Interviewer: The target is a Streptomyces thioesterase, with this sequence: MEPAAEDGQPLTRPRAVTAGPAAAHGPGSGPGKGPRPLDLRAYDVKQVANEAPGVDVADRRLRGSGRARMAEAAEQAAGTDAAEPFAVGITVRGYETDTQGHLNQSVYLQYAEHARWSLLQASGIRQSTMVDRRVGPVTVETTIRYRRELRAGDEVEVSCAFVWGEGKTFRIEQTVRTTDGTVAAEVSAVCGLLDLTERKLLQDPRAAFRDLADQPALLGLADA

The starting design is a 64-residue minibinder: MSRELEVKFKVSKEDFDRLLGMSQAQLLNIALEVARGYNFEPYEITIIIPEEGGDYFLIFKYRS

Co-folded model of the target and the binder:
């Protein structure tokens, strides 16, 4: 059942929404000169009732979900005991923000990518290592959840942990967190390791990363 | 009692590329416009980015 507005209009009606290619300076931006409206039509709409009284479901769900993922990833990275996940510090630069100082969406993903390669390098895997072995990481799907804006001068830690499955794919779970502990964004990526000669995903990426890494424990892989 | 609403949009690649160039403030404004006339406030924006050939999704979560 689709929810309706208080005036009875359904939420699924198409809406024209205008977004400029860059944030305009101040109120001096001309009306009606923006690019074509975005075509956002509802694909799926779900209404979920909140659970028992006295529970902050959304806040707990967000904190619990993020913490649970990070705890699981940290446990895998450390083997038997939970530990602090690998993380890198980044200071938001002015050129990464719009004219009002808010971080651009695509830059959150760049921070995530930087953290992934920082973890790989810490484990002894450089990009040249993979090229020499004729393998390359590929991303099958990325999900990013945005919670808070970041501004120039903000300091964040970007965590990174590999979460292994049994098949050709694995996950990378990441959190962008400010110094006061606030989660600004979460990134979850489904990845594989491509054989550059065969142009197919390796059947056992765990074994491949174990062989590539000097310190496989940093990737949640214990030495044999 | 608060209620939650999840609105998921399938987005063309062209519109997705435009969304990637936006700030969080710009995406929040879009989420507010989508919910105009309803008593819902956005609290999470999710983007799903496929490899080649997949669909792009934009998801707004709201609470009343």
């Amino acid at each position: 059942m689709e929810p309706a507005a208080e005036d009875g209009q359904p939420l699924t009606r198409p809406r024209a929404v205008t977004a400029g290619p860059a944030a305009a300076h101040g109120p001096g931006s001309g009306p009606g000169k923006g690019p074509r409206p975005l075509d956002l039509r509802a694909y799926d709409v779900k209404q979920v009732a909140n659970e028992a009284p006295g529970v902050d479901v959304a806040d707990r769900r967000l904190r619990g979900s993020g913490r649970a993922r990070m705890a699981e990833a940290a446990e895998q990275a450390a083997g038997t005991d939970a530990a602090e996940p690998f993380a890198v510090g980044i200071t938001v630069r002015g050129y990464e923000t719009d004219t009002q100082g808010h971080l651009n969406q695509s830059v959150y993903l760049q921070y995530a990518e930087h953290a992934r390669w920082s973890l790989l390098q810490a484990s002894g895997i450089r990009q040249s290592t993979m090229v020499d072995r004729r393998v390359g990481p590929v991303t099958v799907e990325t999900t990013i959840r945005y919670r808070r804006e970041l501004r120039a001068g903000d300091e964040v830690e970007v965590s990174c942990a590999f979460v292994w499955g049994e098949g050709k794919t694995f996950r990378i779970e990441q959190t962008v967190r400010t110094t006061d502990g606030t989660v600004a964004a979460e990134v979850s990526a489904v990845c594989g390791l491509l054989d550059l000669t065969e142009r197919k995903l390796l059947q056992d990426p765990r074994a491949a990363f174990r062989d590539l890494a000097d310190q496989p424990a940093l990737l949640g892989l214990a030495d044999a | 009692m608060s209620r939650e609403l999840e609105v998921k949009f399938k987005v063309s690649k062209e519109d997705f590329d435009r969304l990637l160039g936006m700030s969080q403030a710009q995406l929040l404004n879009i989420a507010l416009e989508v919910a105009r006339g309803y008593n819902f406030e956005p609290y999470e924006i999710t983007i799903i980015i496929p490899e080649e050939g997949g669909d792009y999704f934009l998801i707004f979560k709201y609470r009343s």

Where do they meet?

Designer: Every structure and binding effect here is computed, and none is an experimental measurement. The binder's first strand pairs with the target strand around Y43 to V48, and its second follows target V140 to Y146. Its first helix lies against target R36 and L38, while the following loop and second helix reach target Q105.

Interviewer: What does N29D do, in the second helix?

Designer: Predicted affinity is higher, and this candidate becomes the current lead. Neither asparagine nor aspartate has a stable target partner here, and binder S2 loses its hydrogen bonds to target N50, so the contacts don't explain the gain.

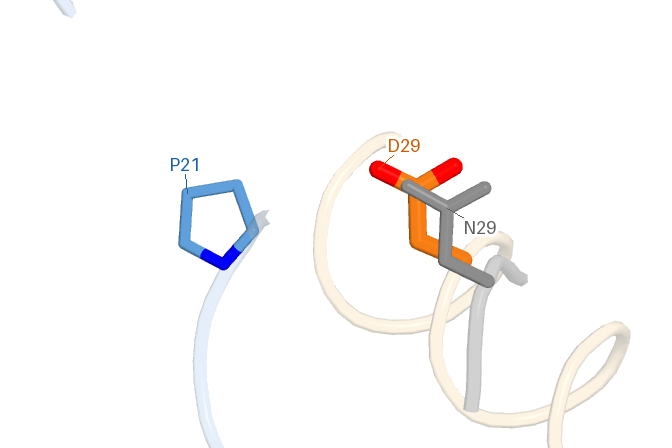
N29D near target P21, with the old side chain gray, the new one orange and target residues blue. Throughout, dashed lines are the polar contacts of just the one model drawn; the discussion ignores those that don't recur across predictions.

Interviewer: And Y38S, L58N and K61D together?

Designer: They are strongly disfavored by the calculation. In the current lead, binder Y38 rests against target P3 and L11, binder L58 against target L40, and binder K61 near the similarly charged target R145. The candidate cannot be placed reliably, so its contacts are unknown.

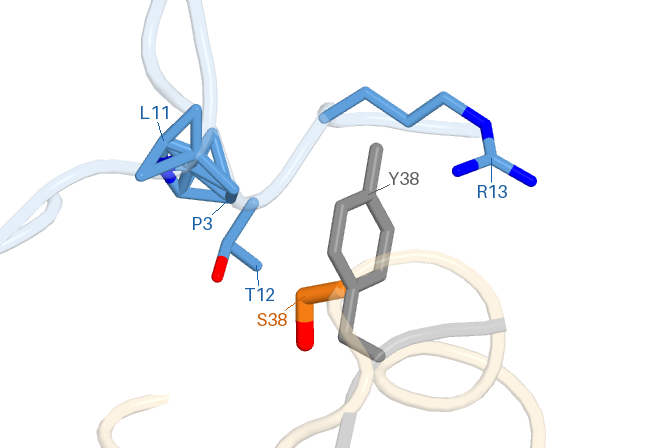
Y38S, with the variant superimposed on the earlier pose, beside target P3, L11, T12 and R13.

Interviewer: What about Y38S alone?

Designer: Predicted binding is essentially unchanged, and the current lead stays. Serine gives up the tyrosine's packing and its hydrogen bond to the target L11 backbone, apparently at little cost. That suggests the previous loss involves the other mutations, separately or in combination.

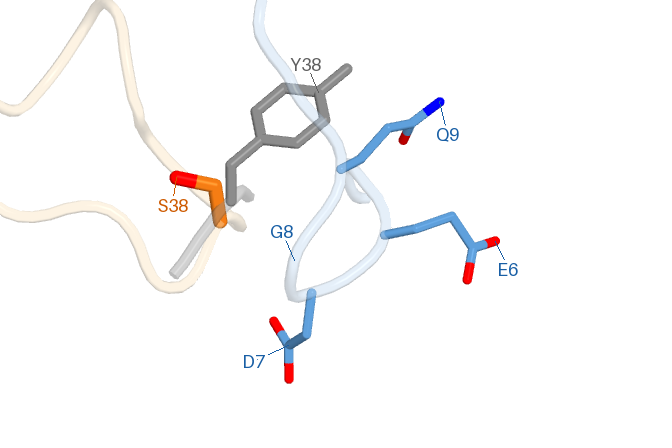
Y38S, with the old binder superimposed on the new pose, near target E6, D7, G8 and Q9.

Interviewer: How does L58V fare, in the fourth strand?

Designer: It is predicted to weaken binding. Leucine reaches target L40 and the shorter valine does not, so this hydrophobic contact probably depends on side-chain length.

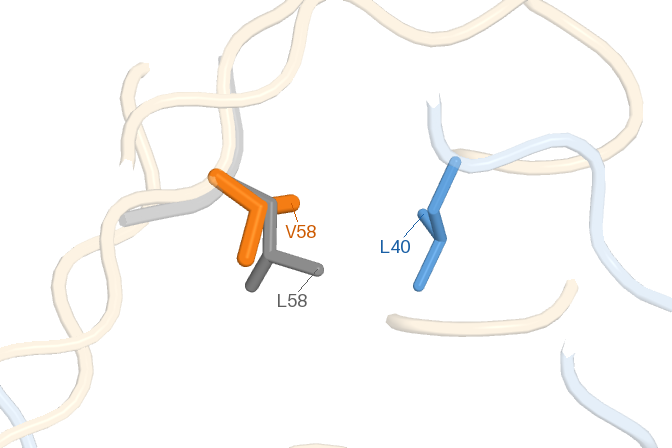
L58V beside target L40.

Interviewer: What happens with Q24G, at the start of the second helix?

Designer: Predicted affinity is much lower. Glutamine lies against target Y146 and E149, while the glycine candidate has no dependable placement. Glycine removes the side chain and tends to loosen helices, and either effect could contribute.

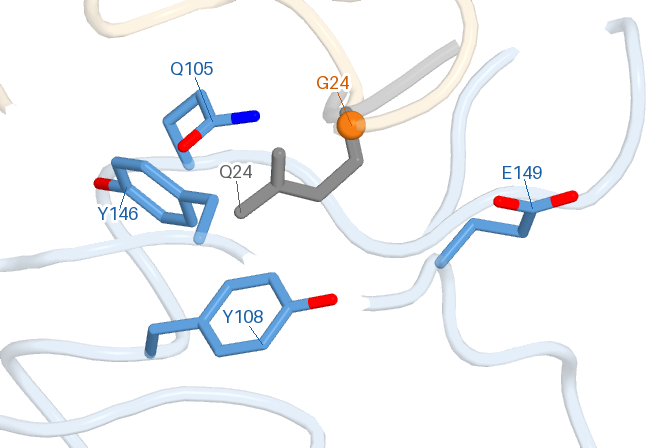
Q24G among target Q105, Y108, Y146 and E149.

Interviewer: And the charge reversal E4R, in the first strand?

Designer: It gives a better predicted binder and is carried forward. Both residues make the same backbone hydrogen bond to target V48, and binder Q24 loses its packing against target Y146. The charge may suit the surroundings better, but no new salt bridge supports that idea.

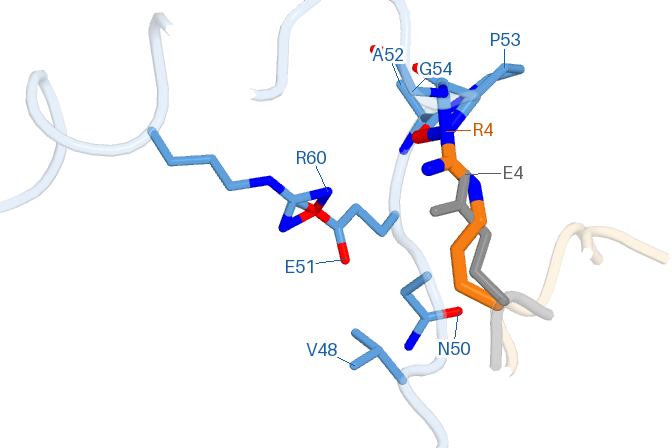
E4R with target V48, N50, E51 and R60.

Interviewer: What does L32F do, in the second helix?

Designer: Predicted affinity stays about level, so leucine remains. Neither side chain engages the target consistently, and a new contact between binder M1 and target N50 brings no evident benefit.

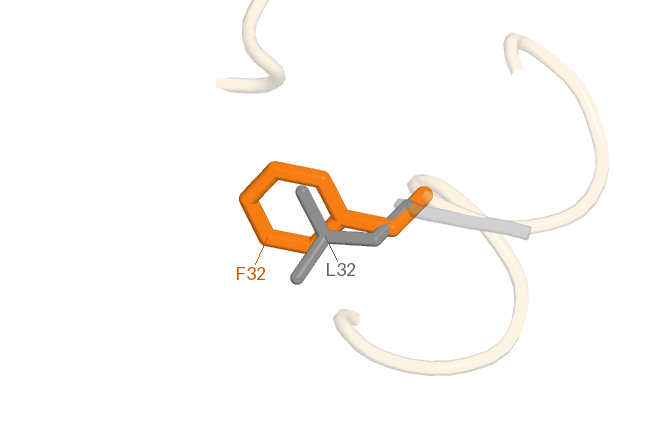
L32F, with no target residue close enough to draw.

Interviewer: And M22Q, in the loop between the helices?

Designer: This is a far poorer predicted binder. Methionine nestles against target L38 while its backbone bonds to target Q105. With glutamine the binding arrangement is uncertain, but a polar amide plausibly makes a poor partner for that leucine.

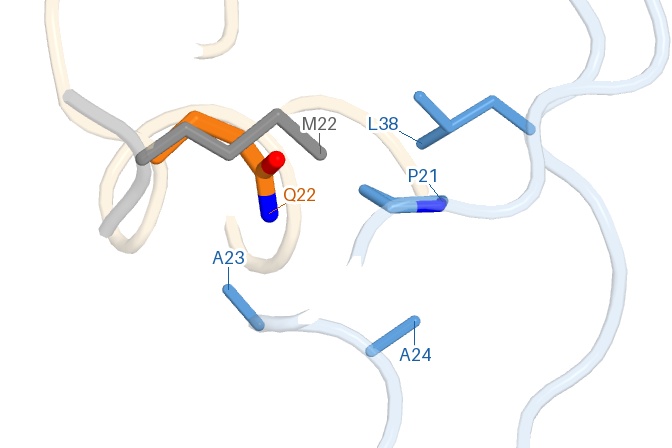
M22Q, with the variant overlaid on the earlier pose, near target P21, A23, A24 and L38.

Interviewer: How about R3E, Q26D and I45V together?

Designer: The set is favored by the calculation and joins the current lead. In the first strand, glutamate settles against target A49, which arginine only grazed. In the second, valine keeps the backbone bond to target Y146 but loses isoleucine's packing there, while binder Q24 gains contact with that tyrosine. Binder D26 sits near target D98, a potential repulsion. No single mutation can take the credit.

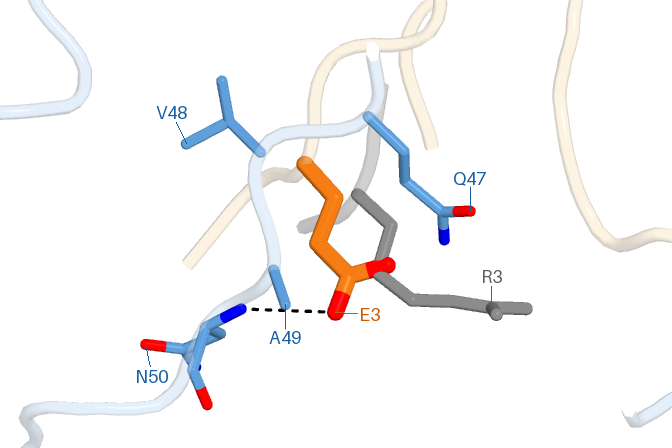
R3E alongside target Q47, V48, A49 and N50.

Interviewer: What comes of K8Y, A35Y and L58Y?

Designer: They are predicted to weaken binding greatly. Binder Y8 keeps lysine's backbone bonds to target Y43 and D44 and adds packing against target K46. Position 35 remains marginal, and position 58 trades target L40 for a hydrogen bond to target Q105. Binder Q24 loses its own bond to Q105, and binder E44 its salt bridge to target R147. Losing L40 echoes L58V, though the causes cannot be separated.

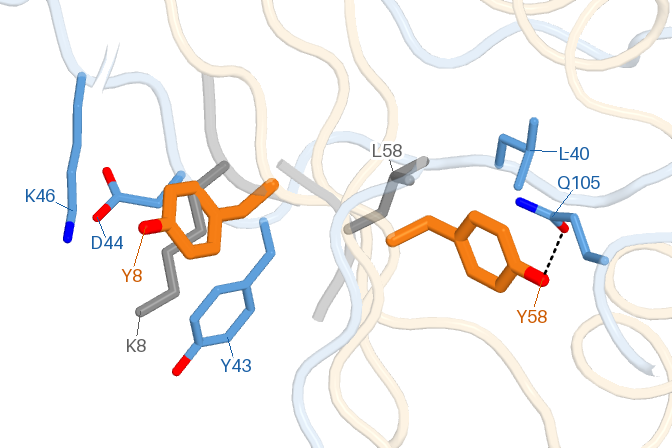
K8Y and L58Y with target L40, Y43, D44, K46 and Q105.

Interviewer: What does L32F do on this current lead?

Designer: Here predicted affinity is lower. Neither residue holds a target contact, so there is no direct explanation, although binder E3 loses its packing against target A49. A mutation's effect can depend on the surrounding sequence.

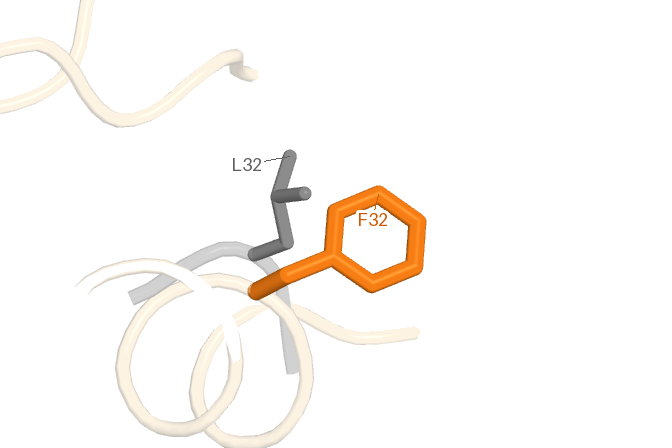
L32F, without any target residue near enough to show.

Interviewer: And F9A, Y38T and F57M?

Designer: The calculation heavily disfavors them. Binder F9 spreads its ring across target L40, R41 and A42, which alanine hardly reaches. Threonine at 38 gives up target L11, while methionine at 57 still meets target Y43. Since Y38S is tolerated in an earlier lead, I suspect F9A most, but it is not isolated.

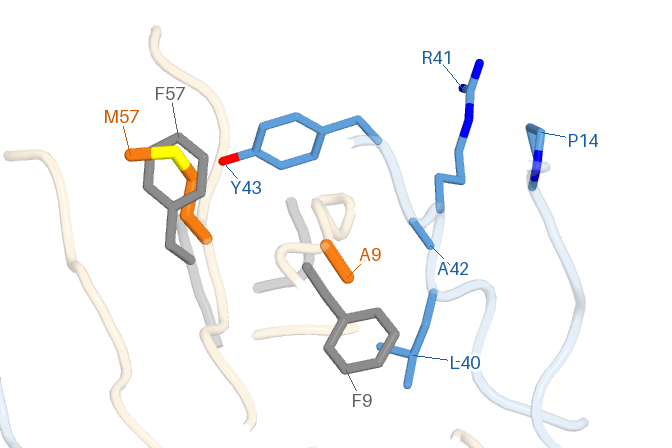
F9A and F57M with target P14, L40, R41, A42 and Y43.

Interviewer: What about K10Y, R18E and I47L?

Designer: Predicted affinity is far lower. Binder position 10 still contacts target Y43, and position 47 keeps target I144 and Y146. The clearest change is in the first helix, where glutamate at 18 loses arginine's packing against target R36 and its hydrogen bond to that residue's backbone. That may account for part of the drop.

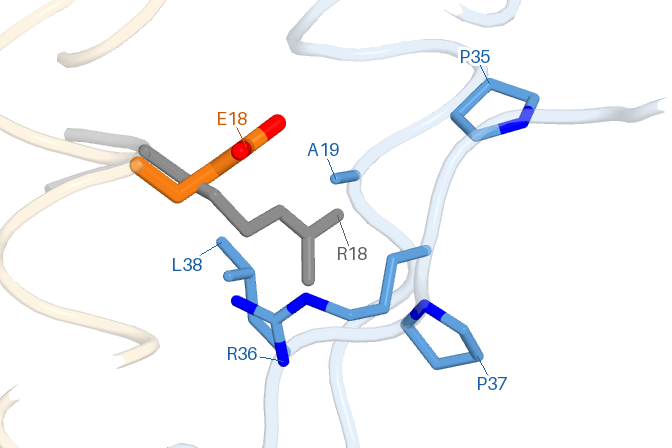
R18E near target P35, R36, P37 and L38.

Interviewer: How do M1S, E3K and V45I fare?

Designer: They make a much poorer predicted binder. Position 1 has little contact either way. Lysine at 3 loses the packing against target A49, and isoleucine at 45 regains it against target Y146, while binder Q24 loses its bond to that tyrosine's backbone. This roughly undoes two adopted mutations, suggesting that binder E3, V45 or both matter.

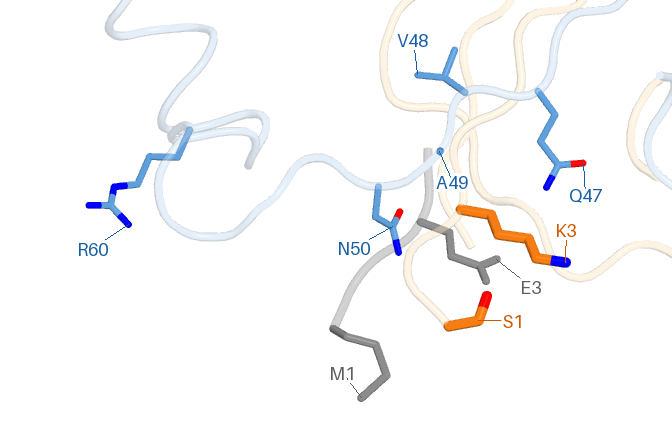
E3K and M1S with target Q47, V48, A49, N50 and R60.

Interviewer: And E44W, in the second strand?

Designer: It is predicted to weaken binding sharply. Glutamate lies against target R145 and R147, forming a salt bridge with the latter. Tryptophan instead meets target E141 and T143, and the binder shifts, losing backbone bonds to target Q105 and S106. An acid seems better matched to those arginines than a bulky neutral ring.

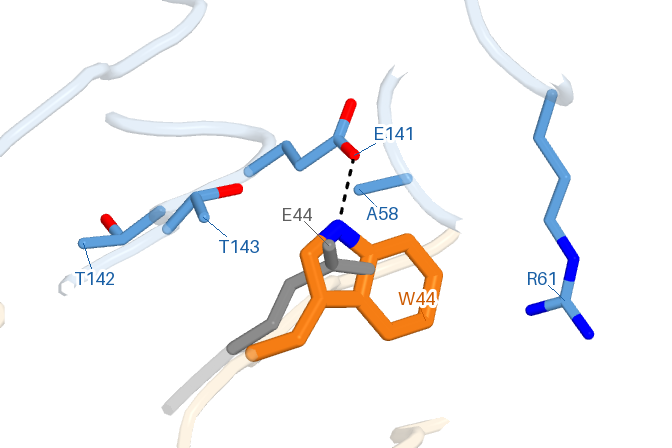
E44W, with the old binder overlaid on the new pose, near target E141, T142 and T143.

Interviewer: What does R18E do by itself?

Designer: It is disfavored by the calculation, though less severely than with K10Y and I47L. Glutamate might seem a natural partner for target R36, but it loses arginine's bond to the R36 backbone and its packing against target L38. Binder E14 also loses its salt bridge to R36. Those interactions apparently outweigh the repulsion between two arginines.

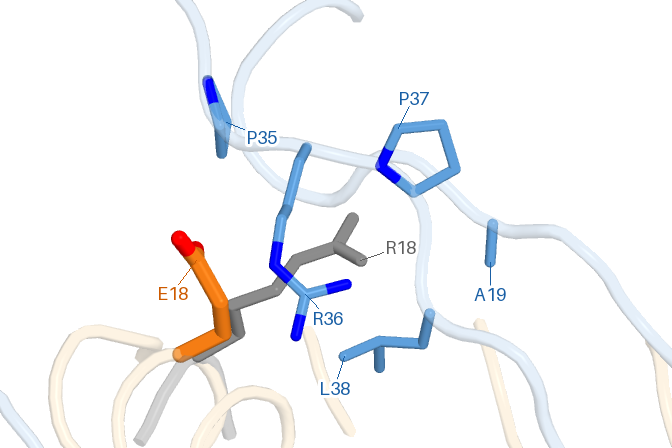
R18E beside target A19, P35, R36, P37 and L38.

Interviewer: And Y43I, in the binder's second strand?

Designer: It is predicted to strengthen binding greatly and becomes the current lead. Tyrosine only brushes target Y146 and R147, whereas isoleucine pairs backbone to backbone with Y146. The binder shifts, bringing its Q24 against target L109 and E113 and releasing the loop's backbone bonds to target Q105 and S106. Isoleucine's preference for strand geometry may encourage the new pairing.

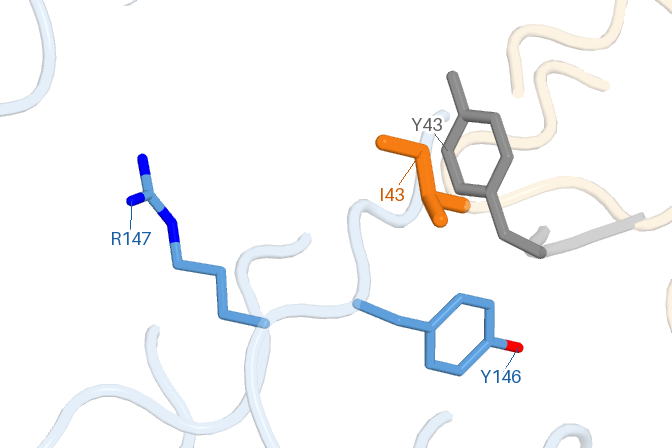
Y43I next to target Y146 and R147.

Interviewer: Which design comes out best overall?

Designer: That candidate, a far better predicted binder than the start, carrying R3E, E4R, Q26D, N29D, Y43I and I45V: MSERLEVKFKVSKEDFDRLLGMSQADLLDIALEVARGYNFEPIEVTIIIPEEGGDYFLIFKYRS

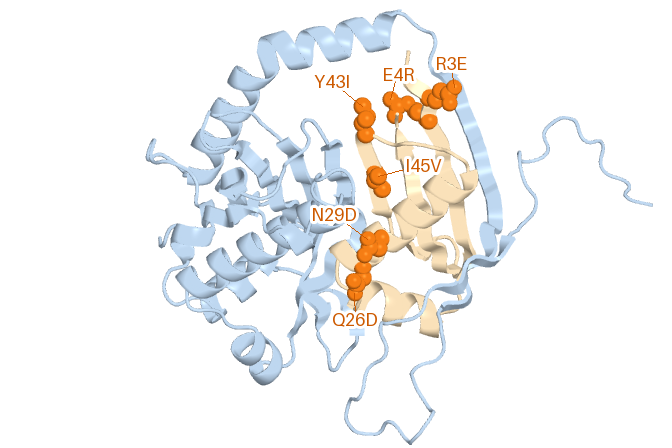
The final complex, with the target pale blue, the binder pale orange and side chains that differ from the start as orange spheres.

Interviewer: So what does this target want from a binder?

Designer: The predictions favor backbone pairing along two target strands. Binder positions 2, 4, 6 and 8 follow target N50 back to Y43, with arginine preferred over glutamate at 4. Binder I43, V45, I47 and I49, all beta-branched, pair with target Y146, I144, T142 and V140 respectively.

Around that frame, they favor hydrophobic side chains: binder L58 and probably F9 against target L40, and binder M22 against target L38. They also favor glutamine at 24, glutamate at 44 beside target R145, and arginine at 18 reaching the backbone of target R36. Binder E3, D26 and V45 have support only as a group.

The changes to avoid, by these predictions, are shortening 58, putting glycine at 24 or glutamine at 22, replacing the acid at 44 with a large ring, and reversing the charge at 18 just because a target arginine is nearby. Phenylalanine at 32 brings no predicted benefit.